# Side-chain replacements in a nanobody modelled against a Pseudonocardia ABM domain protein

## The starting design

The starting design was a 124-residue nanobody (VHH) directed at an ABM domain-containing protein from Pseudonocardia. All structures and changes in binding described here were computed, not measured. Residues are numbered sequentially along each chain, without an antibody numbering scheme.

Target sequence: MTTARKPDHSGKLVIAGPVHIDPRQRRAFVDAHKDLITAARAFRGCLDIAVTPDLVDPARVYLFELWESDERLQAWRAMAPVPVDVPPVVRDEVQLHRISASGSPF

Starting nanobody sequence: QVQLQESGGGLVQAGGSLRLSCTVSGRTFDDDTGGWFRQAAGKGREFVAAMRVSRDKTYHTDSVKGRFTISKDSAKNTMYLQMNSLKPEDTAVYYCAHAEYGYRVYLYSSYDNWGQGTQVTVSS

Backbone model:
């Protein structure tokens, strides 16, 4: 039996990384994502989403999305609401990661 | 394969206007997101404006609202940034950008393809 895996749309995806905002506008930045988060959590294939202010660095917000597959992420991207009135982003280090395996951390 | 080319930059006095153009080859803008970013010397790329073509929606950063307008000419496969009431702080290299289905339009990491940039210099 061939054990070769066919790479099509089978693997989970993580979109994650920090952004940096003027500390005085960080709350407004986070709040601007409420509708996006609400819609994403109701969308089939979104396994998790968060926009989280950093406890230590007041300029830092961490973005996280976990998707069931490429196909579900593409479907979401076609219809996702766009946040409005978003304060300027000073630095953007968000990346897409393709998950090779998932399991218990221990 | 998507290629973007900016044009229309230059030197202008404060209060003046410029229109930047971004011509797309290899793809149309029908369902895509197009954007403009700028980079002043020594700084990162800053979001300026974006449009979701299929949704007839545009987005502008606060500092350019009422002064800059993003638009498109589908027949020419070209996106525009009309810049009015220019200020010295608008001085930067302006880049056009393209993404399939981008929704976090304000993040440069949302965009897959970029032009080479065109310089805009606003003198006082």
């Amino acid at each position: 039996m061939t054990t070769a895996r066919k790479p099509d749309h089978s693997g989970k995806l993580v979109i994650a990384g920090p952004v940096h905002i003027d500390p005085r506008q960080r709350r407004a930045f986070v709040d601007a994502h409420k509708d996006l988060i609400t819609a994403a959590r109701a969308f089939r294939g979104c396994l998790d989403i968060a926009v989280t202010p950093d406890l230590v660095d007041p300029a830092r917000v961490y973005l996280f999305e976990l998707w069931e597959s490429d196909e579900r992420l593409q479907a979401w991207r076609a219809m996702a609401p766009v946040p409005v009135d978003v304060p300027p982003v000073v630095r953007d280090e968000v990346q897409l990661h393709r998950i090779s395996a998932s399991g218990s951390p221990f | 394969q998507v290629q973007l080319q900016e044009s229309g930059g230059g030197l202008v006095q404060a209060g003046g206007s410029l229109r930047l153009s971004c011509t797309v080859s290899g793809r149309t803008f029908d369902d895509d997101t197009g954007g403009w970013f700028r980079q002043a010397a020594g700084k990162g790329r800053e979001f300026v404006a974006a449009m979701r073509v299929s949704r007839d929606k545009t987005y502008h950063t606060d500092s350019v609202k009422g002064r800059f307008t993003i638009s498109k000419d589908s027949a020419k496969n070209t996106m525009y940034l009309q810049m009015n009431s220019l200020k010295p702080e608008d001085t930067a290299v302006y880049y056009c950008a393209h993404a399939e289905y981008g929704y976090r339009v304000y993040l440069y990491s949302s965009y897959d393809n970029w032009g080479q940039g065109t310089q805009v210099t606003v003198s006082s």

The nanobody sat on the target mainly through CDR3. Its Tyr101 and Tyr103 lay against the helix bearing the target's Arg77, and Tyr103 and Arg104 both engaged the target's Glu65. Binder residues Val105 to Leu107 met a largely hydrophobic surface running from the target's Val82 to Val89, while Tyr108 and Ser109 hydrogen-bonded to the target's Asp92. From CDR2, Arg52, Arg55 and Tyr59 reached the target between Ala78 and Val84. The framework's Asp62 and Lys65 lay near the target's Asp85, the lysine forming a salt bridge.

Each variant was built on the best design so far and compared with it. Replacements were carried forward only where stated.

## Tyr101 to Lys and Leu107 to Ile

Tyr101 to Lys and Leu107 to Ile were examined together and predicted to reduce binding greatly. Tyr101 had rested on the target's Arg77 and Ala78, and Leu107 on its Val89 and Asp92. The variant could not be placed reliably. Lysine may have been repelled by Arg77, or the β-branched isoleucine may have fitted poorly.

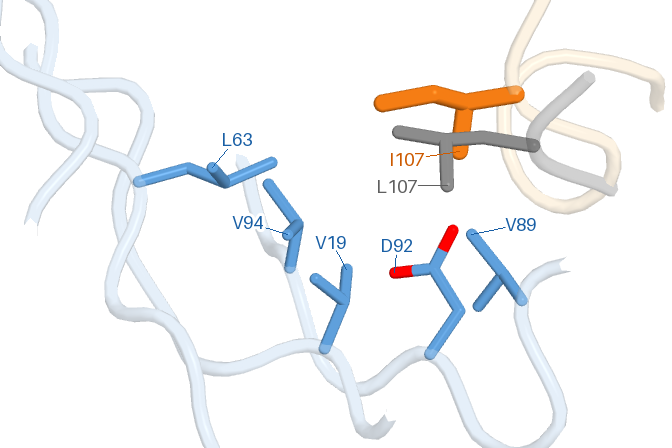
Leu107 to Ile is shown near the target's Val89 and Asp92, with the old side chain gray, the new one orange and target residues blue. Only one of the repeated predictions is pictured each time, with dashes for its possible hydrogen bonds; a bond that most other predictions lack is treated as absent in the text.

## Tyr103 to Arg and Tyr106 to Phe

With Tyr103 to Arg and Tyr106 to Phe, predicted affinity fell steeply. Tyr103 had nestled among the target's Leu36, Trp76, Arg77 and Ala80 while hydrogen-bonding to Glu65, and Tyr106 had hydrogen-bonded to the target's His33. No dependable binding mode emerged. Arginine brought charge to a largely nonpolar site and phenylalanine removed a hydroxyl, but their effects were not separated.

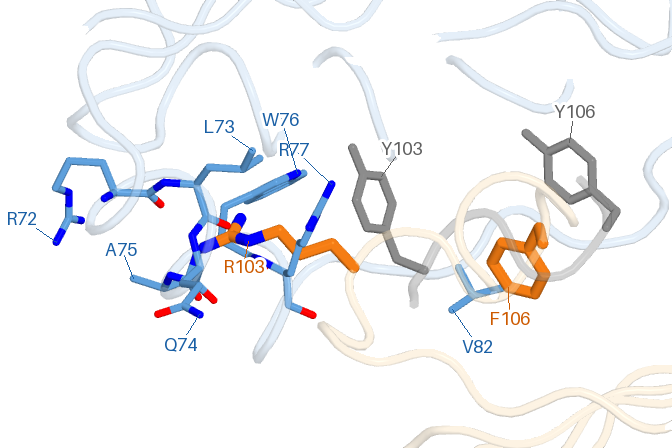
Tyr103 to Arg and Tyr106 to Phe are overlaid on the earlier design's pose, with the target's Trp76, Arg77 and Val82.

## Tyr106 to Met

The predicted effect of Tyr106 to Met on binding was detrimental. The tyrosine had touched the target's Phe29, Pro83 and Val86 besides bonding to His33, whereas methionine retained only Val86. A flexible hydrophobic chain apparently could not cover this patch as a flat ring did.

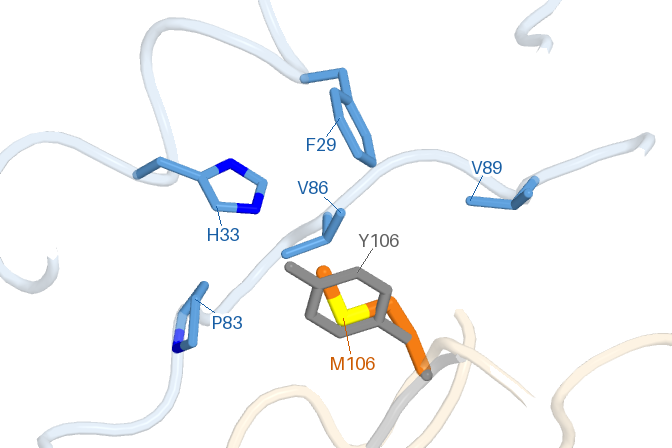
Tyr106 to Met is shown with the target's Phe29, His33, Pro83 and Val86.

## Arg104 to Lys and Tyr106 to Gln

Following Arg104 to Lys and Tyr106 to Gln, modelled binding was reduced. Lysine preserved the salt bridge to the target's Glu65 and added contact with Leu36. Glutamine reached only the target's Val86, and the binder's Leu107 slipped off Asp92. The resemblance to the methionine variant suggested that losing the ring contributed.

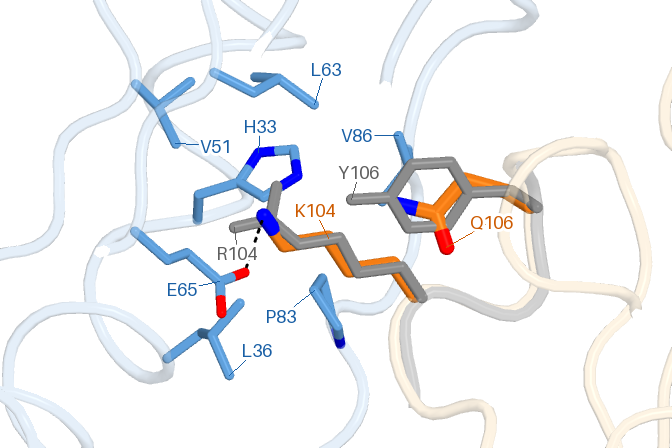
Arg104 to Lys and Tyr106 to Gln are shown with the target's Leu36, Glu65 and Val86.

## Tyr103 to Arg and Arg104 to Lys

As for Tyr103 to Arg with Arg104 to Lys, the binder was predicted to bind worse. Lys104 again paired with the target's Glu65 and touched Leu36. Arg103 gave up the tyrosine's hydrogen bond and most of its packing, lying against the like-charged Arg77 of the target, a plausible source of the penalty. The binder's Tyr59 also lost the target's Val84.

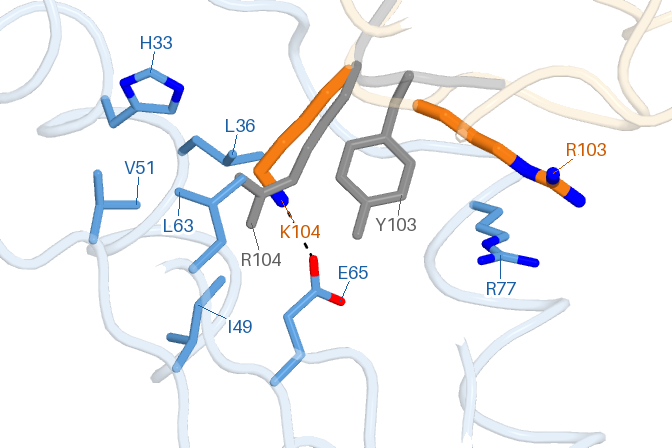
Tyr103 to Arg and Arg104 to Lys are shown with the target's Leu36, Glu65 and Arg77.

## Arg55 to Leu

Judged against the best design so far, the Arg55 to Leu variant had a firmer predicted hold on the target. The CDR2 arginine had hydrogen-bonded to the backbone of the target's Ala78, while leucine made no persistent contact. The contacts did not explain the gain, although removing positive charge near the target's Arg77 may have helped. Leu55 was carried forward.

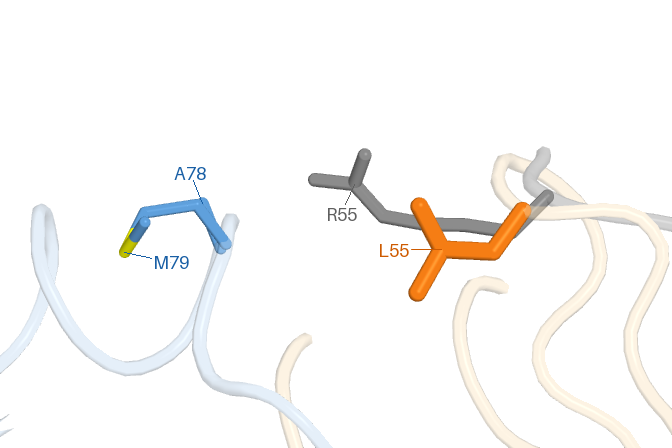
Arg55 to Leu is shown with the target's Ala78 and Met79.

## Tyr101 to Phe

Tyr101 to Phe was examined alone and predicted to leave binding essentially unchanged. Phenylalanine rested on the target's Arg77 and Ala78 just as tyrosine had, suggesting that the hydroxyl added little. Tyr101 was retained.

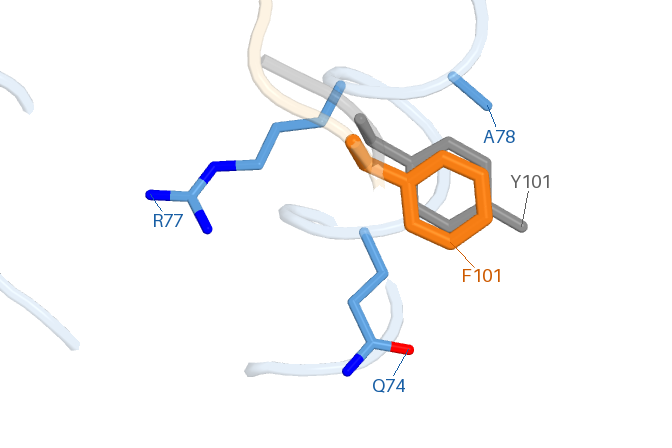
Tyr101 to Phe is shown with the target's Gln74, Arg77 and Ala78.

## Tyr106 to Ile and Leu107 to His

When the binder carried Tyr106 to Ile and Leu107 to His, its predicted affinity dropped sharply. No convincing complex was obtained. Isoleucine removed the ring lying against the target's Phe29 and His33, and histidine put a polar group where leucine had met the target's Val89. Either could have been responsible.

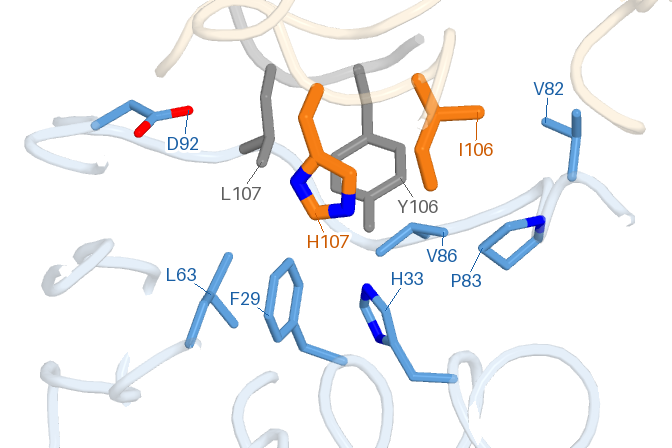
Tyr106 to Ile and Leu107 to His are shown with the target's Phe29, His33, Val86 and Asp92.

## Arg52 to Asp and Tyr103 to Ile

The computed effect of Arg52 to Asp with Tyr103 to Ile was strongly detrimental. By this stage Arg52 was hydrogen-bonding to the target's backbone at Arg77 and Ala80, a role that aspartate, lacking donors, could not fill. Isoleucine lacked the length and hydroxyl with which Tyr103 reached the target's Glu65. The variant's placement was uncertain, and neither loss could be singled out.

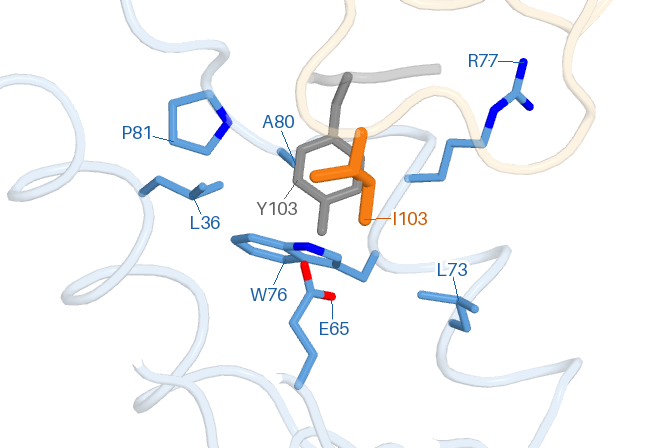
Tyr103 to Ile is shown with the target's Leu36, Glu65, Trp76 and Arg77.

## Ser109 to Arg

Following Ser109 to Arg, predicted binding was greatly reduced. Serine had hydrogen-bonded to the target's Asp92 through both backbone and side chain, and had touched Val94. Arginine kept the backbone bond, spread over the target's Asp92, Glu93 and Val94, and bonded to the Val94 backbone, but formed no salt bridge. The wider contact apparently did not compensate for the small hydroxyl's bond to Asp92.

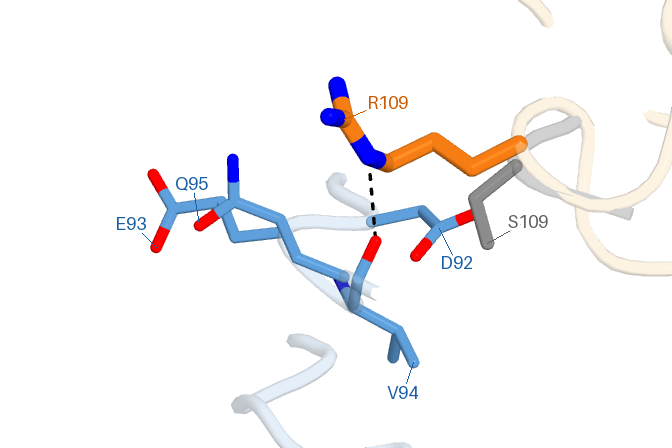
Ser109 to Arg is shown with the target's Asp92, Glu93 and Val94.

## Val105 to Tyr and Tyr108 to Pro

As for Val105 to Tyr with Tyr108 to Pro, the binder ended up binding better in the prediction. Tyr105 kept valine's contact with the target's Val82 and added a hydrogen bond to the Pro83 backbone. Pro108 still lay against the target's Asp92 but lost the former hydrogen bonds to it. The new bond, a stiffer loop or both may have helped. Both replacements were carried forward.

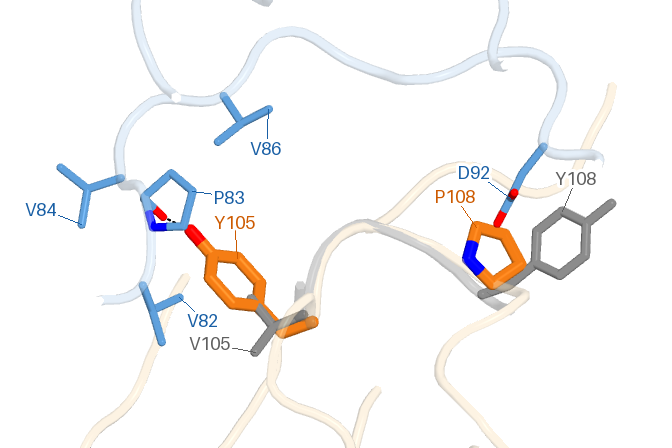
Val105 to Tyr and Tyr108 to Pro are shown with the target's Val82, Pro83 and Asp92.

## Tyr103 to Lys and Leu107 to Trp

Relative to the best design so far, the variant with Tyr103 to Lys and Leu107 to Trp had a far looser predicted hold. It adopted no trustworthy pose. Lysine replaced the ring beside the target's Trp76 and Arg77 with a charge, and tryptophan may have been too bulky for leucine's place by the target's Val89.

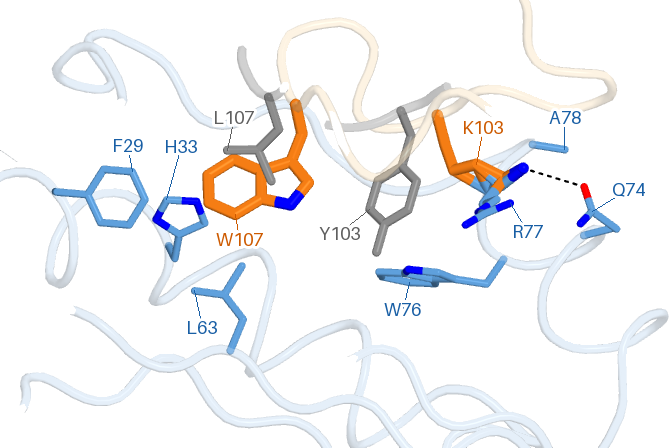
Tyr103 to Lys and Leu107 to Trp are shown with the target's Leu63, Trp76 and Arg77.

## Tyr101 to Gln and Tyr106 to Ser

Tyr101 to Gln and Tyr106 to Ser were examined together and predicted to reduce binding. Tyr101 had lain on the target's Gln74 and Arg77, whereas glutamine only grazed Arg77. Serine touched the target's Val86 and bonded to the Pro83 backbone but lost Phe29 and His33.

The nanobody also shifted. Its framework residues Arg45, Glu46 and Thr61 met the target's Val89, Pro88 and Asp85, respectively, while the binder's Lys65 lost its salt bridge, Tyr105 its hydrogen bond and Tyr103 its contact with the target's Ala80. The new framework contacts seemed a poor exchange.

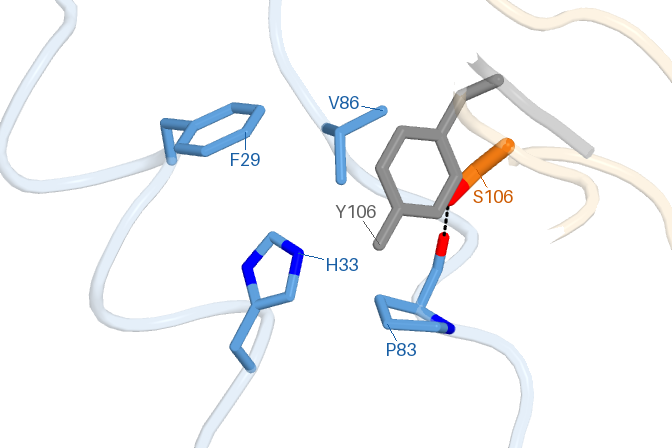
Tyr106 to Ser is shown with the target's Phe29, His33, Pro83 and Val86.

## Tyr101 to Arg and Arg104 to Phe

With Tyr101 to Arg and Arg104 to Phe, expected affinity fell markedly. Arg101 only brushed the target's Gln74, Arg77 and Ala78, and Phe104 traded the salt bridge with the target's Glu65 for contact with Leu36. Positive charge near Arg77 or an ill-fitting ring at position 104 could each have contributed.

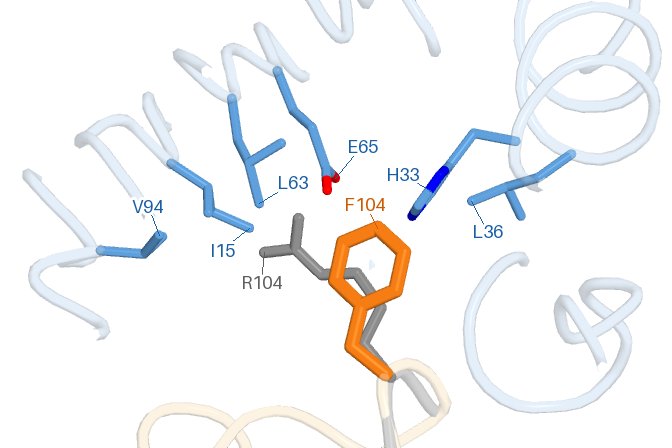
Arg104 to Phe is shown with the target's His33, Leu36, Leu63 and Glu65.

## Arg104 to Leu

The modelled effect of Arg104 to Leu was favorable. The salt bridge to the target's Glu65 disappeared, and leucine only lightly touched Leu36 and Pro83. Elsewhere, the binder's Tyr59 gained contact with the target's Val84, and Tyr103 with Val82. A compact, uncharged side chain may have let its neighbors settle closer without the cost of burying a charge. Leu104 was carried forward.

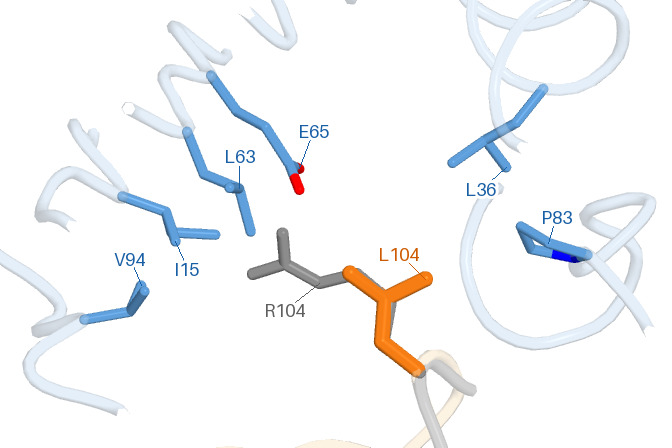
Arg104 to Leu is shown with the target's Leu36, Glu65 and Pro83.

## Tyr106 to Ala

Following Tyr106 to Ala, computed binding was severely reduced, and the nanobody had no well-defined position. A methyl group could hardly span the target's Phe29, His33, Pro83 and Val86. As the only replacement in this variant, it pointed to the ring as an anchor.

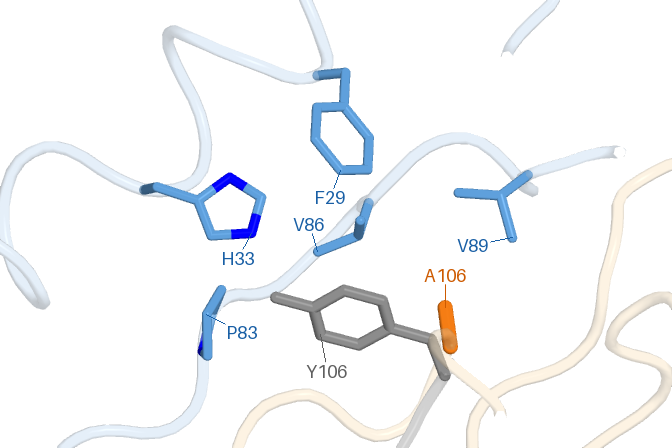
Tyr106 to Ala is shown with the target's Phe29, His33, Pro83 and Val86.

## Tyr59 to Glu and Leu104 to Met

As for Tyr59 to Glu with Leu104 to Met, the binder was expected to bind worse. Tyr59 had covered the target's Val82 and Val84, a nonpolar surface poorly suited to a carboxylate, and glutamate made no lasting contact. Met104 skimmed the target's His33, Leu36, Leu63 and Glu65, and the binder's Tyr103 lost Val82. Poorer coverage of the valines was a plausible cause, though the replacements were not tested separately.

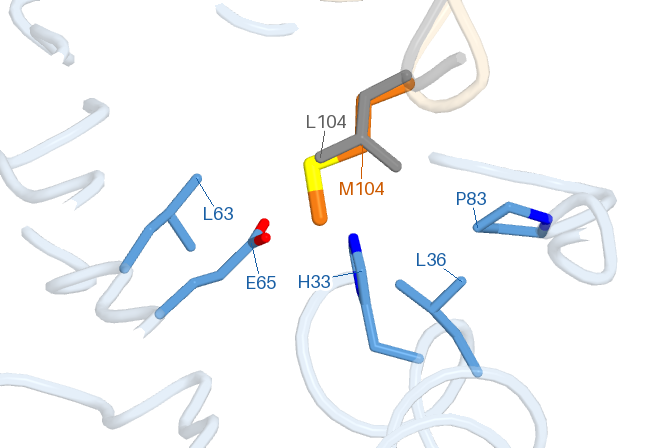
Leu104 to Met is shown with the target's His33, Leu36, Leu63 and Glu65.

## Tyr101 to Asn and Tyr106 to Phe

Against the best design so far, the variant with Tyr101 to Asn and Tyr106 to Phe had a predicted hold neither firmer nor looser. Asparagine maintained contact with the target's Arg77. Phenylalanine lost the target's His33 but kept Phe29, Pro83 and Val86, suggesting that the ring mattered more than the hydroxyl. By inference, the earlier failure of Phe106 with Arg103 owed more to the arginine. Neither replacement was kept.

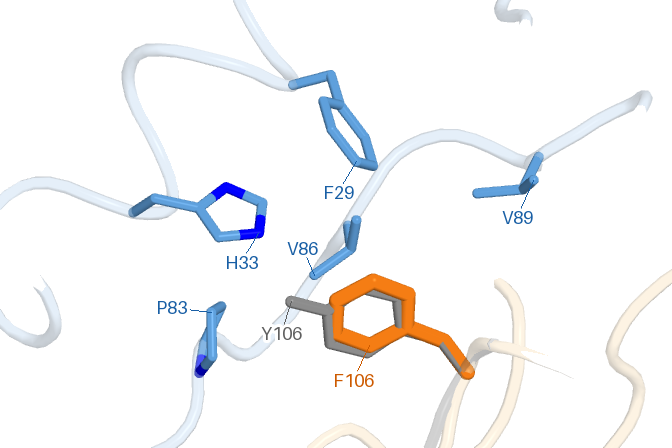
Tyr106 to Phe is shown with the target's Phe29, His33, Pro83 and Val86.

## Tyr106 to Glu

Tyr106 to Glu was examined alone and predicted to reduce binding greatly. No reliable pose was found. Glutamate both removed the ring and would have placed a charge against the target's nonpolar Phe29, Pro83 and Val86.

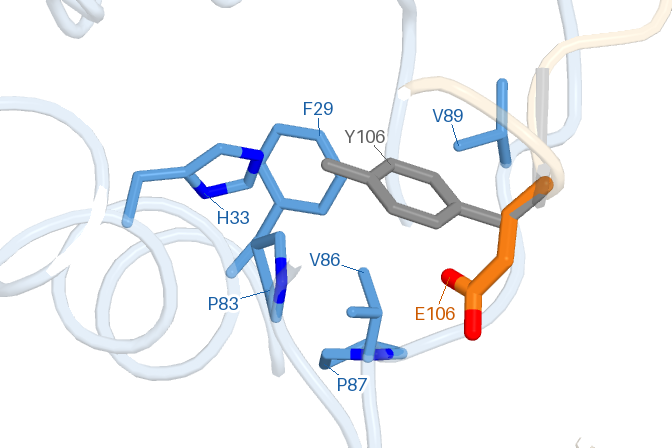
Tyr106 to Glu is overlaid on the earlier design's pose, with the target's Phe29, His33, Pro83 and Val86.

## The final design

The best design overall carried Arg55 to Leu, Arg104 to Leu, Val105 to Tyr and Tyr108 to Pro. It was predicted to bind far better than the starting design, and its interface was modelled with confidence.

Final nanobody sequence: QVQLQESGGGLVQAGGSLRLSCTVSGRTFDDDTGGWFRQAAGKGREFVAAMRVSLDKTYHTDSVKGRFTISKDSAKNTMYLQMNSLKPEDTAVYYCAHAEYGYLYYLPSSYDNWGQGTQVTVSS

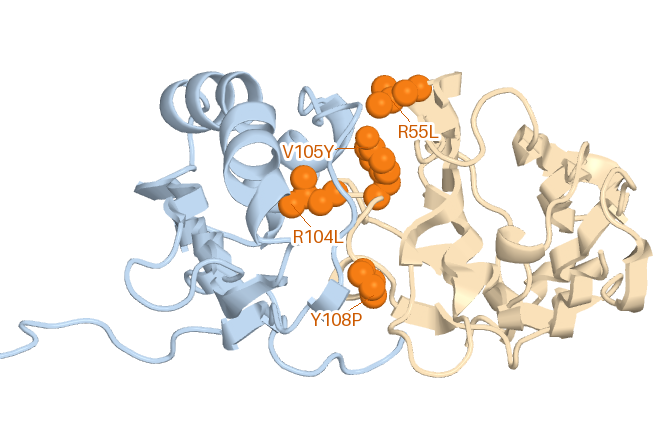
The whole final complex is shown with the target pale blue, the binder pale orange and the side chains that differ from the start as orange spheres.

## What the target wanted from a binder

The predictions favored a largely uncharged CDR3 anchored by aromatic rings. The clearest case was binder position 106, where tyrosine or phenylalanine covered the target's Phe29, Pro83 and Val86, and every non-aromatic variant fared worse. Tyr103, which packed beside the target's Trp76 and bonded to Glu65, appeared similarly important, although it was only replaced in pairs. At position 109, serine's hydrogen bond to the target's Asp92 was preferred to a bulky arginine.

Leucine was favored over arginine at binder positions 55 and 104, even at the cost of a hydrogen bond or salt bridge, and Tyr105 and Pro108 were favored as a pair. Position 101 tolerated phenylalanine and, alongside Phe106, asparagine. Paired variants gave weaker grounds for keeping the binder's Arg52, Tyr59 and Leu107.

The predictions argued against positive charge at binder positions 101 and 103 near the target's Arg77, against carboxylates on its nonpolar patches, and against assuming that more contacts meant tighter binding.